The target is an SRPBCC domain-containing protein from Auriculariales, and the sequence shown may be only one domain of it. The binder is a nanobody. Everything below, structures and outcomes alike, is computed by a structure prediction model, and no experiment has tested it.

Target sequence: MSHVFTVQAKATIAAPAADVWPALLDFKTYSEWNPFVRSFIVTDASGGELEPGTLPSAGQKIVMRTNMPPTLTGPGSREVRCDITHFDHDAYRACWANNEFPSWFLRTERWSVLTQEELEDGTKQTVYETQEAFAGWGAYLVKWFVGTKVQQGFTAMANALKDRVEARPPVPAS

Starting nanobody: QVQLQESGGGLVQAGGSLRLSCAASGSDFRAFYMGWYRQAPGKQREFVAISVLGITDYAGSVKGRFTISRDNAKNTVYLQMNSLEPEDTAVYYCNVWVPPYNYWGQGTQVTVSA

A model of the two together, with the target as the first chain:
């Protein structure tokens, strides 16, 4: 399906990807640092709770709450339910889709990826990239009414992830 | 914020009719999308009907039997359900989208006995 528009954000984080990925997956702490996604709950395909420590995987579902505009207060004014379509813990890539509406009206697909880079001095850094593609006739309504607010949210989360990870002491090399 | 209150559910025999209502309350708002979804025991929530900008659409399983309508002056959406079948038994949820917010009601039980 051709998309109407995309929203994307990135941040360069002074840490290896192996340090960034666990912070991104530490969903229980999102309310402490994430001004955009205030809570993020992964469930099985039937909406049931997963056992603690279960890693996200394709076929599972997400219930998240977000703030628009982003802010560190409150539980999130907007609930979003998504289906996980891809979650690769070795490649640091994840994708989920909002299928709550008939697809001719609105379907969104968000993916996030970490790409590790090695600098000339041998230190490692990670580029966090996230984007959401908006498809369907209702995507024009989203773009027109709320496109800037969606961009603000993605940017705020990317910057907050960077700040969260860079504030932590480096994990000792094994 | 927007609060949704469904009503009109209940027990009905197969072949019967019910009319669901969903009143939206809150500050002045304009809903772009009003719809109905349902969730049967052991199943995922599924789309039933929508009304958006004068356009209506229905799930194939209810087309011809169910009719969505709305009264924008009352911020109310209706679902007229005719020729009900036992397979229509579910909790019916009202859904309102006011970009960027997607609101859901608490649900109303519809039970269709054979």
């Amino acid at each position: 399906m051709s998309h109407v528009f995309t929203v994307q954000a990135k941040a360069t984080i002074a840490a290896p990807a192996a340090d960034v990925w666990p912070a991104l997956l530490d969903f229980k702490t999102y309310s402490e640092w994430n001004p955009f996604v205030r809570s993020f709950i992964v469930t099985d395909a039937s909406g049931g709770e997963l056992e603690p420590g279960t890693l996200p995987s394709a076929g599972q579902k997400i219930v998240m709450r977000t703030n628009m505009p982003p802010t560190l207060t409150g539980p999130g004014s907007r609930e979003v339910r998504c289906d996980i379509t891809h979650f690769d813990h070795d490649a640091y890539r994840a994708c989920w889709a909002n299928n709550e509406f008939p697809s001719w009206f609105l379907r969104t697909e968000r993916w996030s990826v970490l790409t590790q880079e090695e600098l000339e001095d041998g230190t490692k850094q990670t580029v966090y990239e996230t984007q959401e593609a908006f498809a369907g006739w209702g995507a024009y309504l989203v773009k027109w009414f709320v496109g800037t607010k969606v961009q603000q949210g993605f940017t705020a989360m990317a910057n907050a992830l960077k700040d969260r990870v860079e504030a932590r002491p480096p994990v000792p090399a094994s | 914020q927007v609060q949704l209150q469904e009503s009109g559910g209940g027990l009905v025999q197969a072949g019967g009719s019910l009319r669901l209502s969903c009143a939206a309350s809150g500050s002045d708002f304009r809903a772009f999308y009003m719809g109905w979804y349902r969730q049967a025991p052991g199943k995922q929530r599924e789309f039933v009907a929508i009304s958006v900008l004068g356009i209506t659409d229905y799930a194939g399983s209810v087309k011809g039997r169910f009719t969505i309508s709305r009264d924008n002056a009352k911020n109310t959406v209706y679902l007229q359900m005719n020729s009900l079948e036992p397979e229509d038994t579910a909790v019916y949820y009202c859904n309102v989208w006011v970009p960027p917010y997607n609101y859901w009601g608490q649900g109303t039980q519809v039970t269709v006995s054979a």

Residue numbers simply count along each chain shown, so the nanobody's do not follow an antibody numbering scheme.

The site on the target is largely greasy and aromatic. One loop supplies F101, P102, W104, F105 and L106, and a helix beside it supplies G138, L141, V142, F145 and V146. Charged residues, K61, R78, E79 and R81, lie on neighboring strands. In the starting design, binder W97 in CDR3 sits among F101, F105, L106, L141 and V142. CDR1 residues F32 and Y33 flank it, and CDR2 covers W104 through V52, I55 and D57. Framework residues Y37 and Q44 hydrogen-bond to the target's backbone at E100 and A45.

**Trial 1: F32L, N95A, Y101R**

This mutant carries F32L, N95A and Y101R, and predicted affinity decreases sharply. In the parent, binder F32 lies against target L141 and F145, N95 grazes F101, and Y101 hydrogen-bonds to the backbone of M68 while resting on S77 and R78. The mutant has no reliable predicted pose, so its new contacts can't be read. Y101R probably hurts by bringing a positive charge up to R78, but the three edits are not separated. The parent stays.

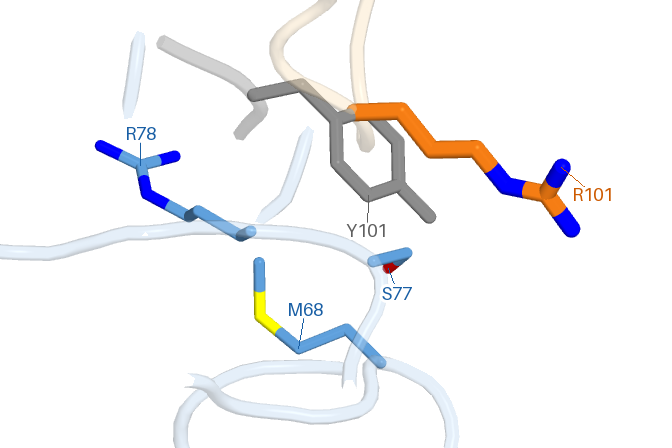
Close-up of Y101R near target residues M68, S77 and R78, with the old side chain in gray, the new one in orange and the target in blue. Only one of the repeated predictions is pictured each time, with dashes for its possible hydrogen bonds; a bond that most other predictions lack is treated as absent in the text.

**Trial 2: F32N, L53D, D57N**

With F32N, L53D and D57N together, predicted affinity again decreases sharply, and the parent is kept. Binder F32 touches target L141 and F145, L53 touches W137, and D57 both hydrogen-bonds to W104 and lies against it. No dependable pose emerges for the mutant. A likely contributor is polarity: F32N and L53D put polar or charged groups where greasy ones met greasy or aromatic partners.

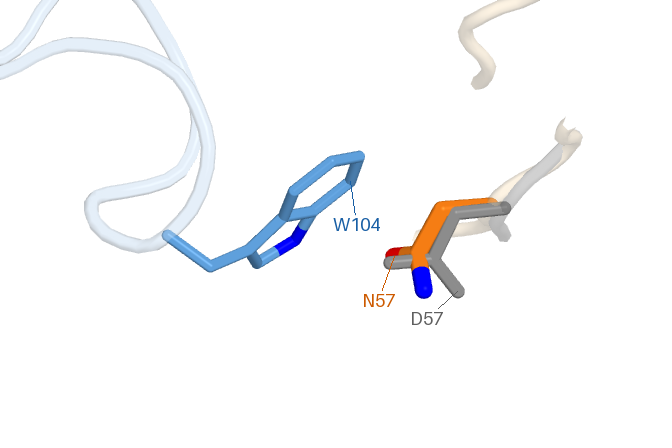
Close-up of D57N beside target residue W104.

**Trial 3: N102G**

N102G is a single edit in CDR3, and predicted affinity decreases sharply. The parent, which remains in place, has N102 only lightly in contact with target E100 and F101. So small a contact does not explain so large a loss. Glycine's extra flexibility may unsettle the loop, though the model offers no trustworthy pose to check that against.

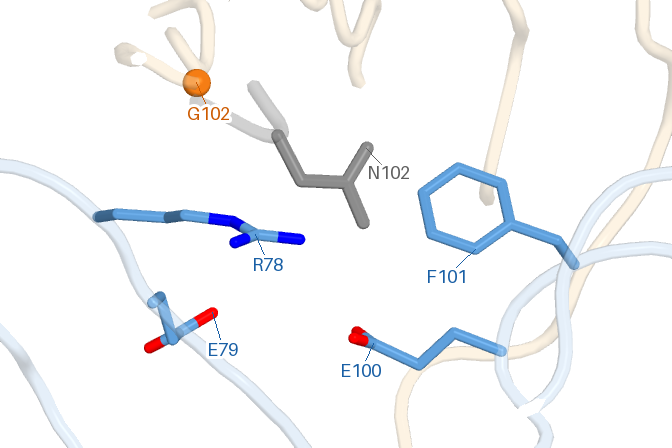
Close-up of N102G near target residues R78, E79, E100 and F101.

**Trial 4: V52I**

V52I adds a single carbon to a CDR2 side chain, yet predicted affinity decreases sharply and the parent stands. Binder V52 lies against target W104 and F105. Isoleucine is just as greasy, so polarity is not the issue; the added bulk may not fit between those rings. The mutant's binding mode is unresolved, which leaves this a guess.

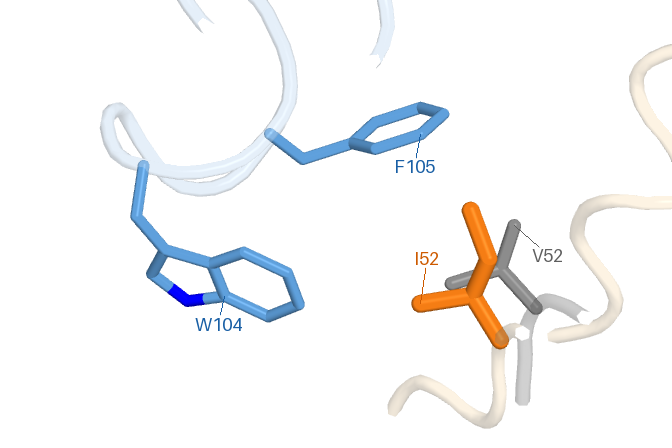
Close-up of V52I against target residues W104 and F105.

**Trial 5: F32G, I55V, P100R**

F32G, I55V and P100R come together, and predicted affinity decreases sharply. In the parent, F32 covers target L141 and F145, I55 lies on W104, and P100 touches M68, R78 and V146 while its backbone hydrogen-bonds to R78. The mutant cannot be placed with confidence. P100R probably contributes by setting one positive charge near another at R78, but no edit is isolated. The parent is unchanged.

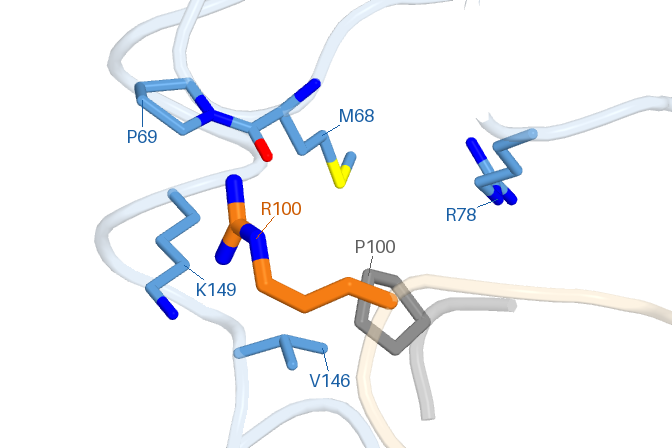
Close-up of P100R laid onto the earlier design's pose, with target residues M68, P69, R78, V146 and K149.

**Trial 6: N95W**

N95W swaps a small polar side chain for a large aromatic one, and predicted affinity decreases sharply. Binder N95, at the start of CDR3, makes only slight contact with target F101. Tryptophan might have been expected to enjoy the aromatic surroundings, but its size is probably too much here. No settled pose shows where it would go, and the parent carries on.

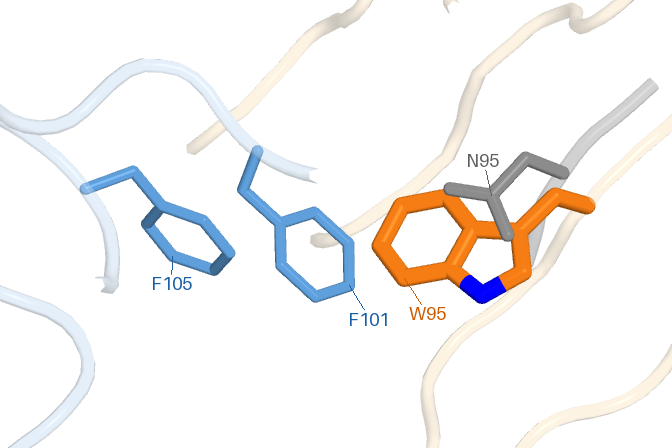
Close-up of N95W near target residues F101 and F105.

**Trial 7: F32W, P99M, Y101H**

For the mutant with F32W, P99M and Y101H, predicted affinity decreases sharply, so the parent is retained. Binder F32 meets target L141 and F145, P99 just reaches V146, and Y101 hydrogen-bonds to the M68 backbone and touches S77 and R78. F32W keeps an aromatic ring, so loss of aromaticity at 32 cannot be the cause. With the pose uncertain, the contacts do not say which edit does the damage.

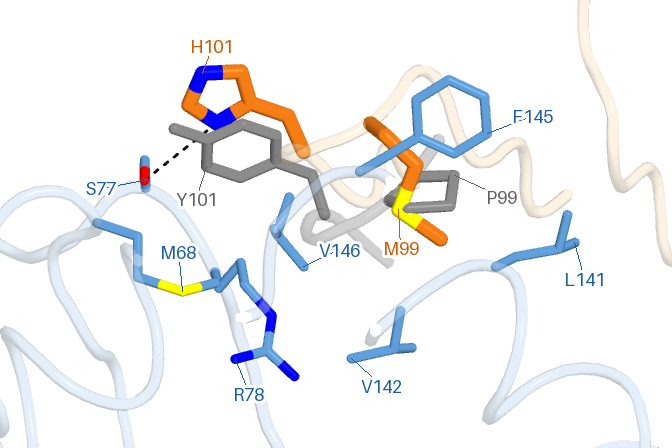
Close-up of Y101H and P99M near target residues M68, S77, R78, L141, V142, F145 and V146.

**Trial 8: Y33A, L53G, P100I**

Y33A, L53G and P100I together give a mutant whose predicted affinity increases by a large margin, and all three edits carry forward. Binder Y33 contacts target F101, P102 and F105; A33 keeps only F105. L53 gives up W137, and G53 touches nothing steadily. I100 holds M68 and V146 but loses R78, including the backbone hydrogen bond. Elsewhere, I50 moves from W104 to F101 and F105, and W97 gains G138. Trimming bulk at 33 and 53 may let the nanobody settle closer, but this trial cannot divide the credit.

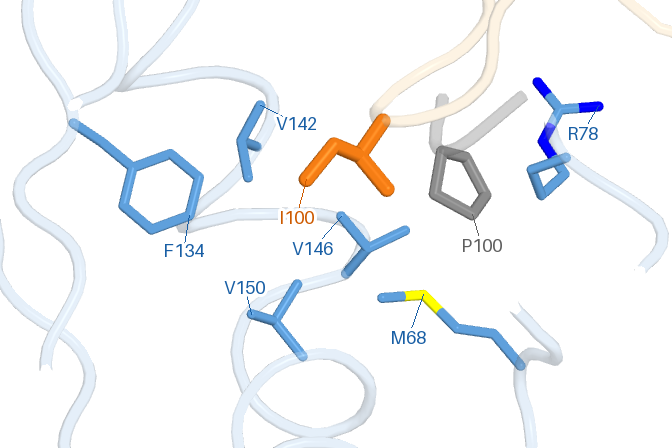
Close-up of P100I near target residues M68, R78, F134, V142, V146 and V150.

**Trial 9: I100P**

I100P restores the original proline in the new parent, and predicted affinity stays essentially level. P100 recovers R78, with its backbone hydrogen bond, and keeps M68 and V146, while neighboring P99 loses F145. Those changes may offset each other. The result also suggests that P100I was not what drove the previous gain, leaving Y33A and L53G, alone or together. I100 stays in the parent.

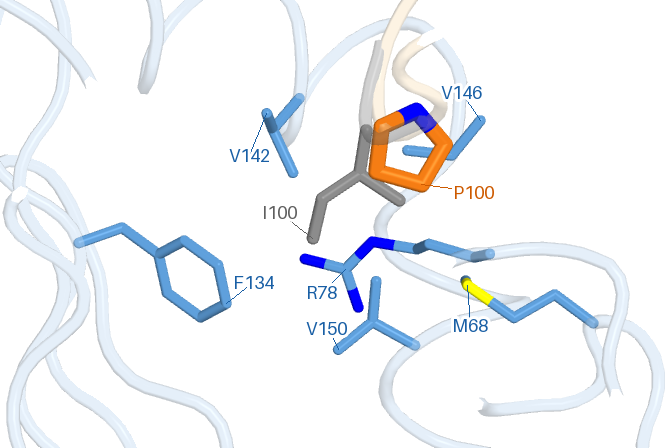
Close-up of I100P near target residues M68, R78, F134, V142, V146 and V150.

**Trial 10: Y101G**

Y101G removes a whole aromatic side chain, and predicted affinity increases; the edit joins the parent. By this stage binder Y101 touches only target R78, and G101 has no steady contact at all. I50 and N102 also lose F101, and I100 loses M68. The contact list therefore shows only losses and does not explain the gain. Relief from a bulky side chain that was contributing little is one possibility.

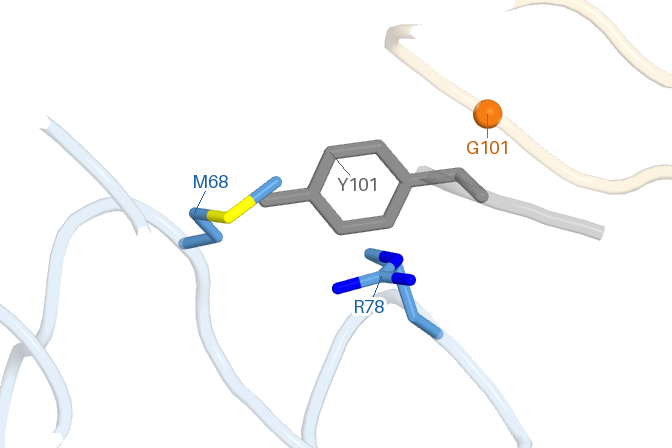
Close-up of Y101G near target residues M68 and R78.

**Trial 11: W97M, P99I, I100Y**

W97M, P99I and I100Y change three CDR3 positions at once, and predicted affinity decreases sharply. Binder W97 is the parent's broadest contact, touching target F101, F105, L106, G138, L141 and V142. P99 lies on L141 and F145, and I100 on V146. Losing W97's large aromatic surface is a plausible main cause, though the pose is unreliable and the edits are not separated. The parent stays.

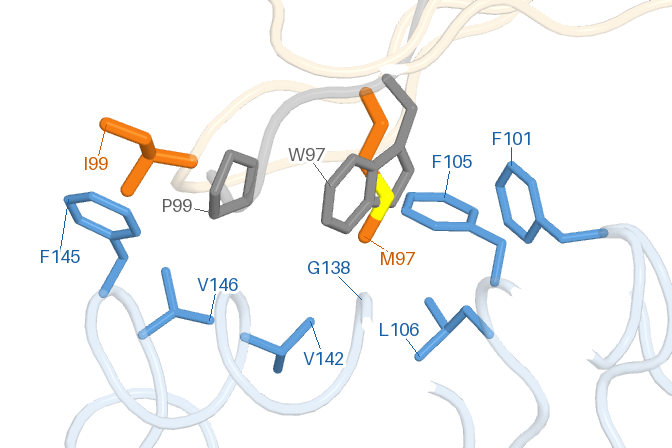
Close-up of W97M and P99I near target residues F101, F105, L106, G138, V142, F145 and V146.

**Trial 12: A33Y, P99L, I100V**

A33Y, P99L and I100V return the starting tyrosine to CDR1 and alter two CDR3 residues; predicted affinity decreases sharply. In the parent, A33 touches target F105, P99 touches L141 and F145, and I100 touches V146. All three replacements can still make greasy contacts, so lost hydrophobicity is a poor explanation. Tyrosine's bulk at 33 may be part of it, but no clear pose supports this. The parent is kept.

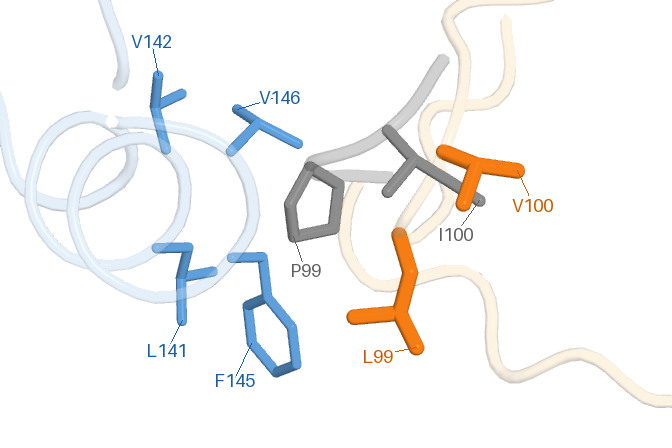
Close-up of P99L and I100V laid onto the earlier design's pose, with target residues L141, V142, F145 and V146.

**Trial 13: D28T, F29W, F32V**

With D28T, F29W and F32V in CDR1, predicted affinity increases, and all three edits enter the parent. Position 28 has no steady target contact before or after. F29 has none either, but W29 lies against target F145. F32 touches L141, while V32 touches both L141 and F105. The added greasy and aromatic contact probably helps, though the edits' shares remain unknown.

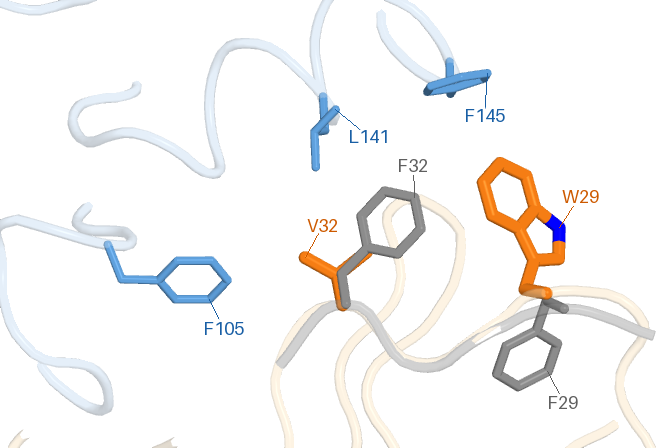
Close-up of F32V and F29W near target residues F105, L141 and F145.

**Trial 14: D57P, I100L, N102T**

D57P, I100L and N102T together bring a sharp decrease in predicted affinity, and the parent holds. Here the pose can be read. Binder D57 hydrogen-bonds to target W104 and lies against it; P57 only brushes W104 and P102. L100 keeps the backbone hydrogen bond to R78 and the contact with V146, and T102 keeps its light touches on E79, E100 and F101. F47 loses P102, while I50 gains F101. The lost hydrogen bond at 57 is the likeliest cause, since proline's side chain cannot make one.

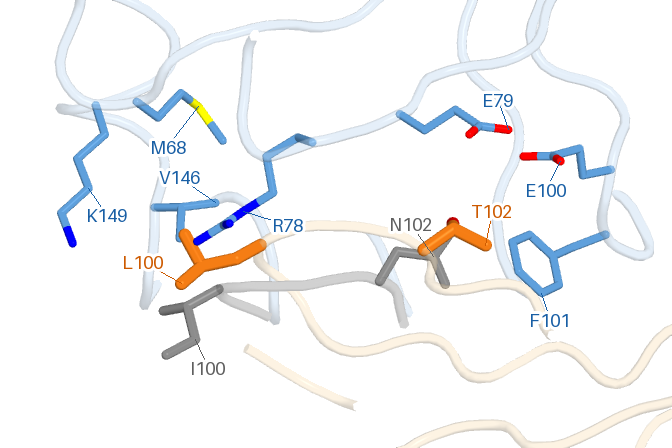
Close-up of I100L and N102T near target residues M68, R78, E79, E100, F101, V146 and K149.

**Trial 15: A33R**

A33R places a long, charged side chain in CDR1, and predicted affinity decreases sharply. Binder A33 is a small residue touching target F105. Arginine is probably too large and too polar for this greasy spot, although the mutant's own pose is too uncertain to show the clash or its absence. The parent remains.

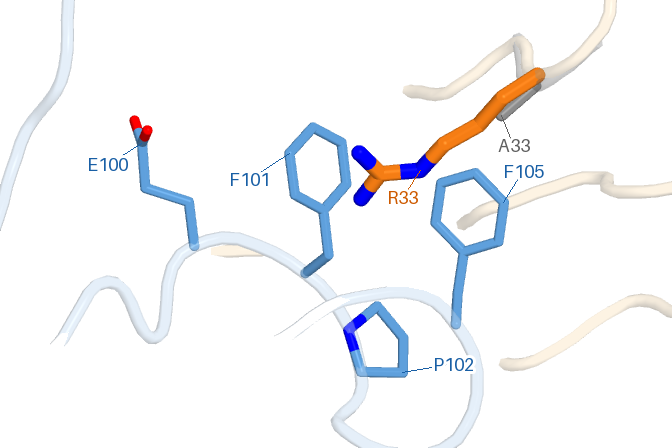
Close-up of A33R laid onto the earlier design's pose, with target residues E100, F101, P102 and F105.

**Trial 16: D57W, P99R, I100T**

The D57W, P99R and I100T mutant shows a sharp decrease in predicted affinity, so the parent is not replaced. Binder D57 hydrogen-bonds to target W104, P99 lies on L141 and F145, and I100 touches V146 while its backbone hydrogen-bonds to R78. P99R likely costs something by setting a charge against greasy residues, but the three effects cannot be told apart, and no firm pose is available.

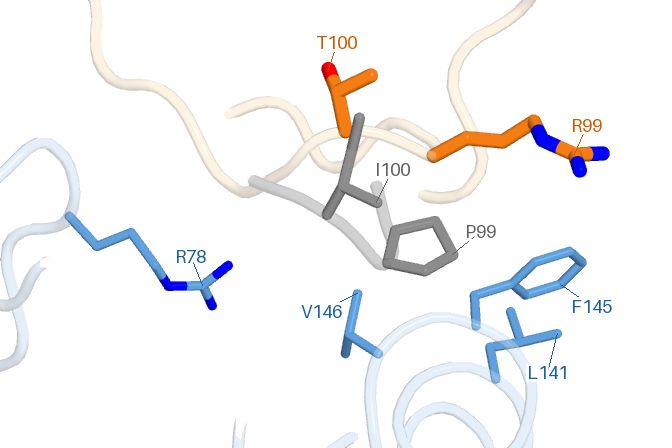
Close-up of P99R and I100T laid onto the earlier design's pose, with target residues R78, L141, F145 and V146.

**Trial 17: P99I**

P99I tests this change alone, and predicted affinity decreases, though less severely than in the trials that combine an edit at 99 with others. Both P99 and I99 touch target L141 and F145, so the listed contacts do not explain the loss. Proline's rigidity may help hold the loop in shape. The parent stays as it was.

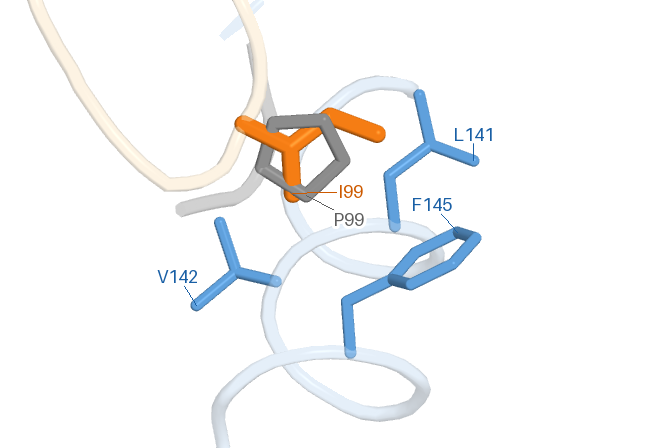
Close-up of P99I near target residues L141, V142 and F145.

The best design overall is the trial 13 mutant, with a predicted affinity far above the starting design's. It carries D28T, F29W, F32V, Y33A, L53G, P100I and Y101G.

Final nanobody: QVQLQESGGGLVQAGGSLRLSCAASGSTWRAVAMGWYRQAPGKQREFVAISVGGITDYAGSVKGRFTISRDNAKNTVYLQMNSLEPEDTAVYYCNVWVPIGNYWGQGTQVTVSA

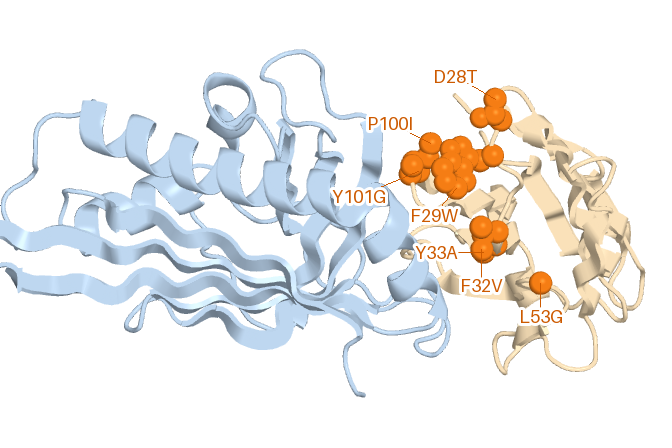
The whole final complex, with the target in pale blue, the binder in pale orange and the side chains that differ from the start as orange spheres.

**What this target wants from a binder**

The predictions favor a greasy, aromatic core with closely fitted edges. W97 is the center of the interface, meeting both the aromatic loop and the helix; its only replacement, methionine, fails in company with other edits. Around it, V52 and P99 are best left alone, since even isoleucine lowers predicted affinity at either position. W29 and V32 extend the greasy contact to F145, L141 and F105, but they were only tested together.

Position 33 favors a small residue: arginine fails alone, and tyrosine fails alongside other edits. Glycine is well tolerated at 53 and favored at 101, where a side chain seems unnecessary. At 100, isoleucine and proline score alike, while the other replacements were only tried in losing combinations. D57 is worth keeping for its hydrogen bond to W104, as all three replacements appear in losing mutants. N95 and N102 touch little, yet N95W and N102G each fail alone, so a light contact is no license to mutate.

In the framework, R45 forms a predicted salt bridge with E79 and E100, Q44 hydrogen-bonds to R81, and Y37 to the backbone of E100. None of these was varied, so keeping them is a sensible default, not a tested rule. The main things to avoid are added positive charge near R78, polar or charged groups against the greasy helix, and extra bulk where the fit is already close.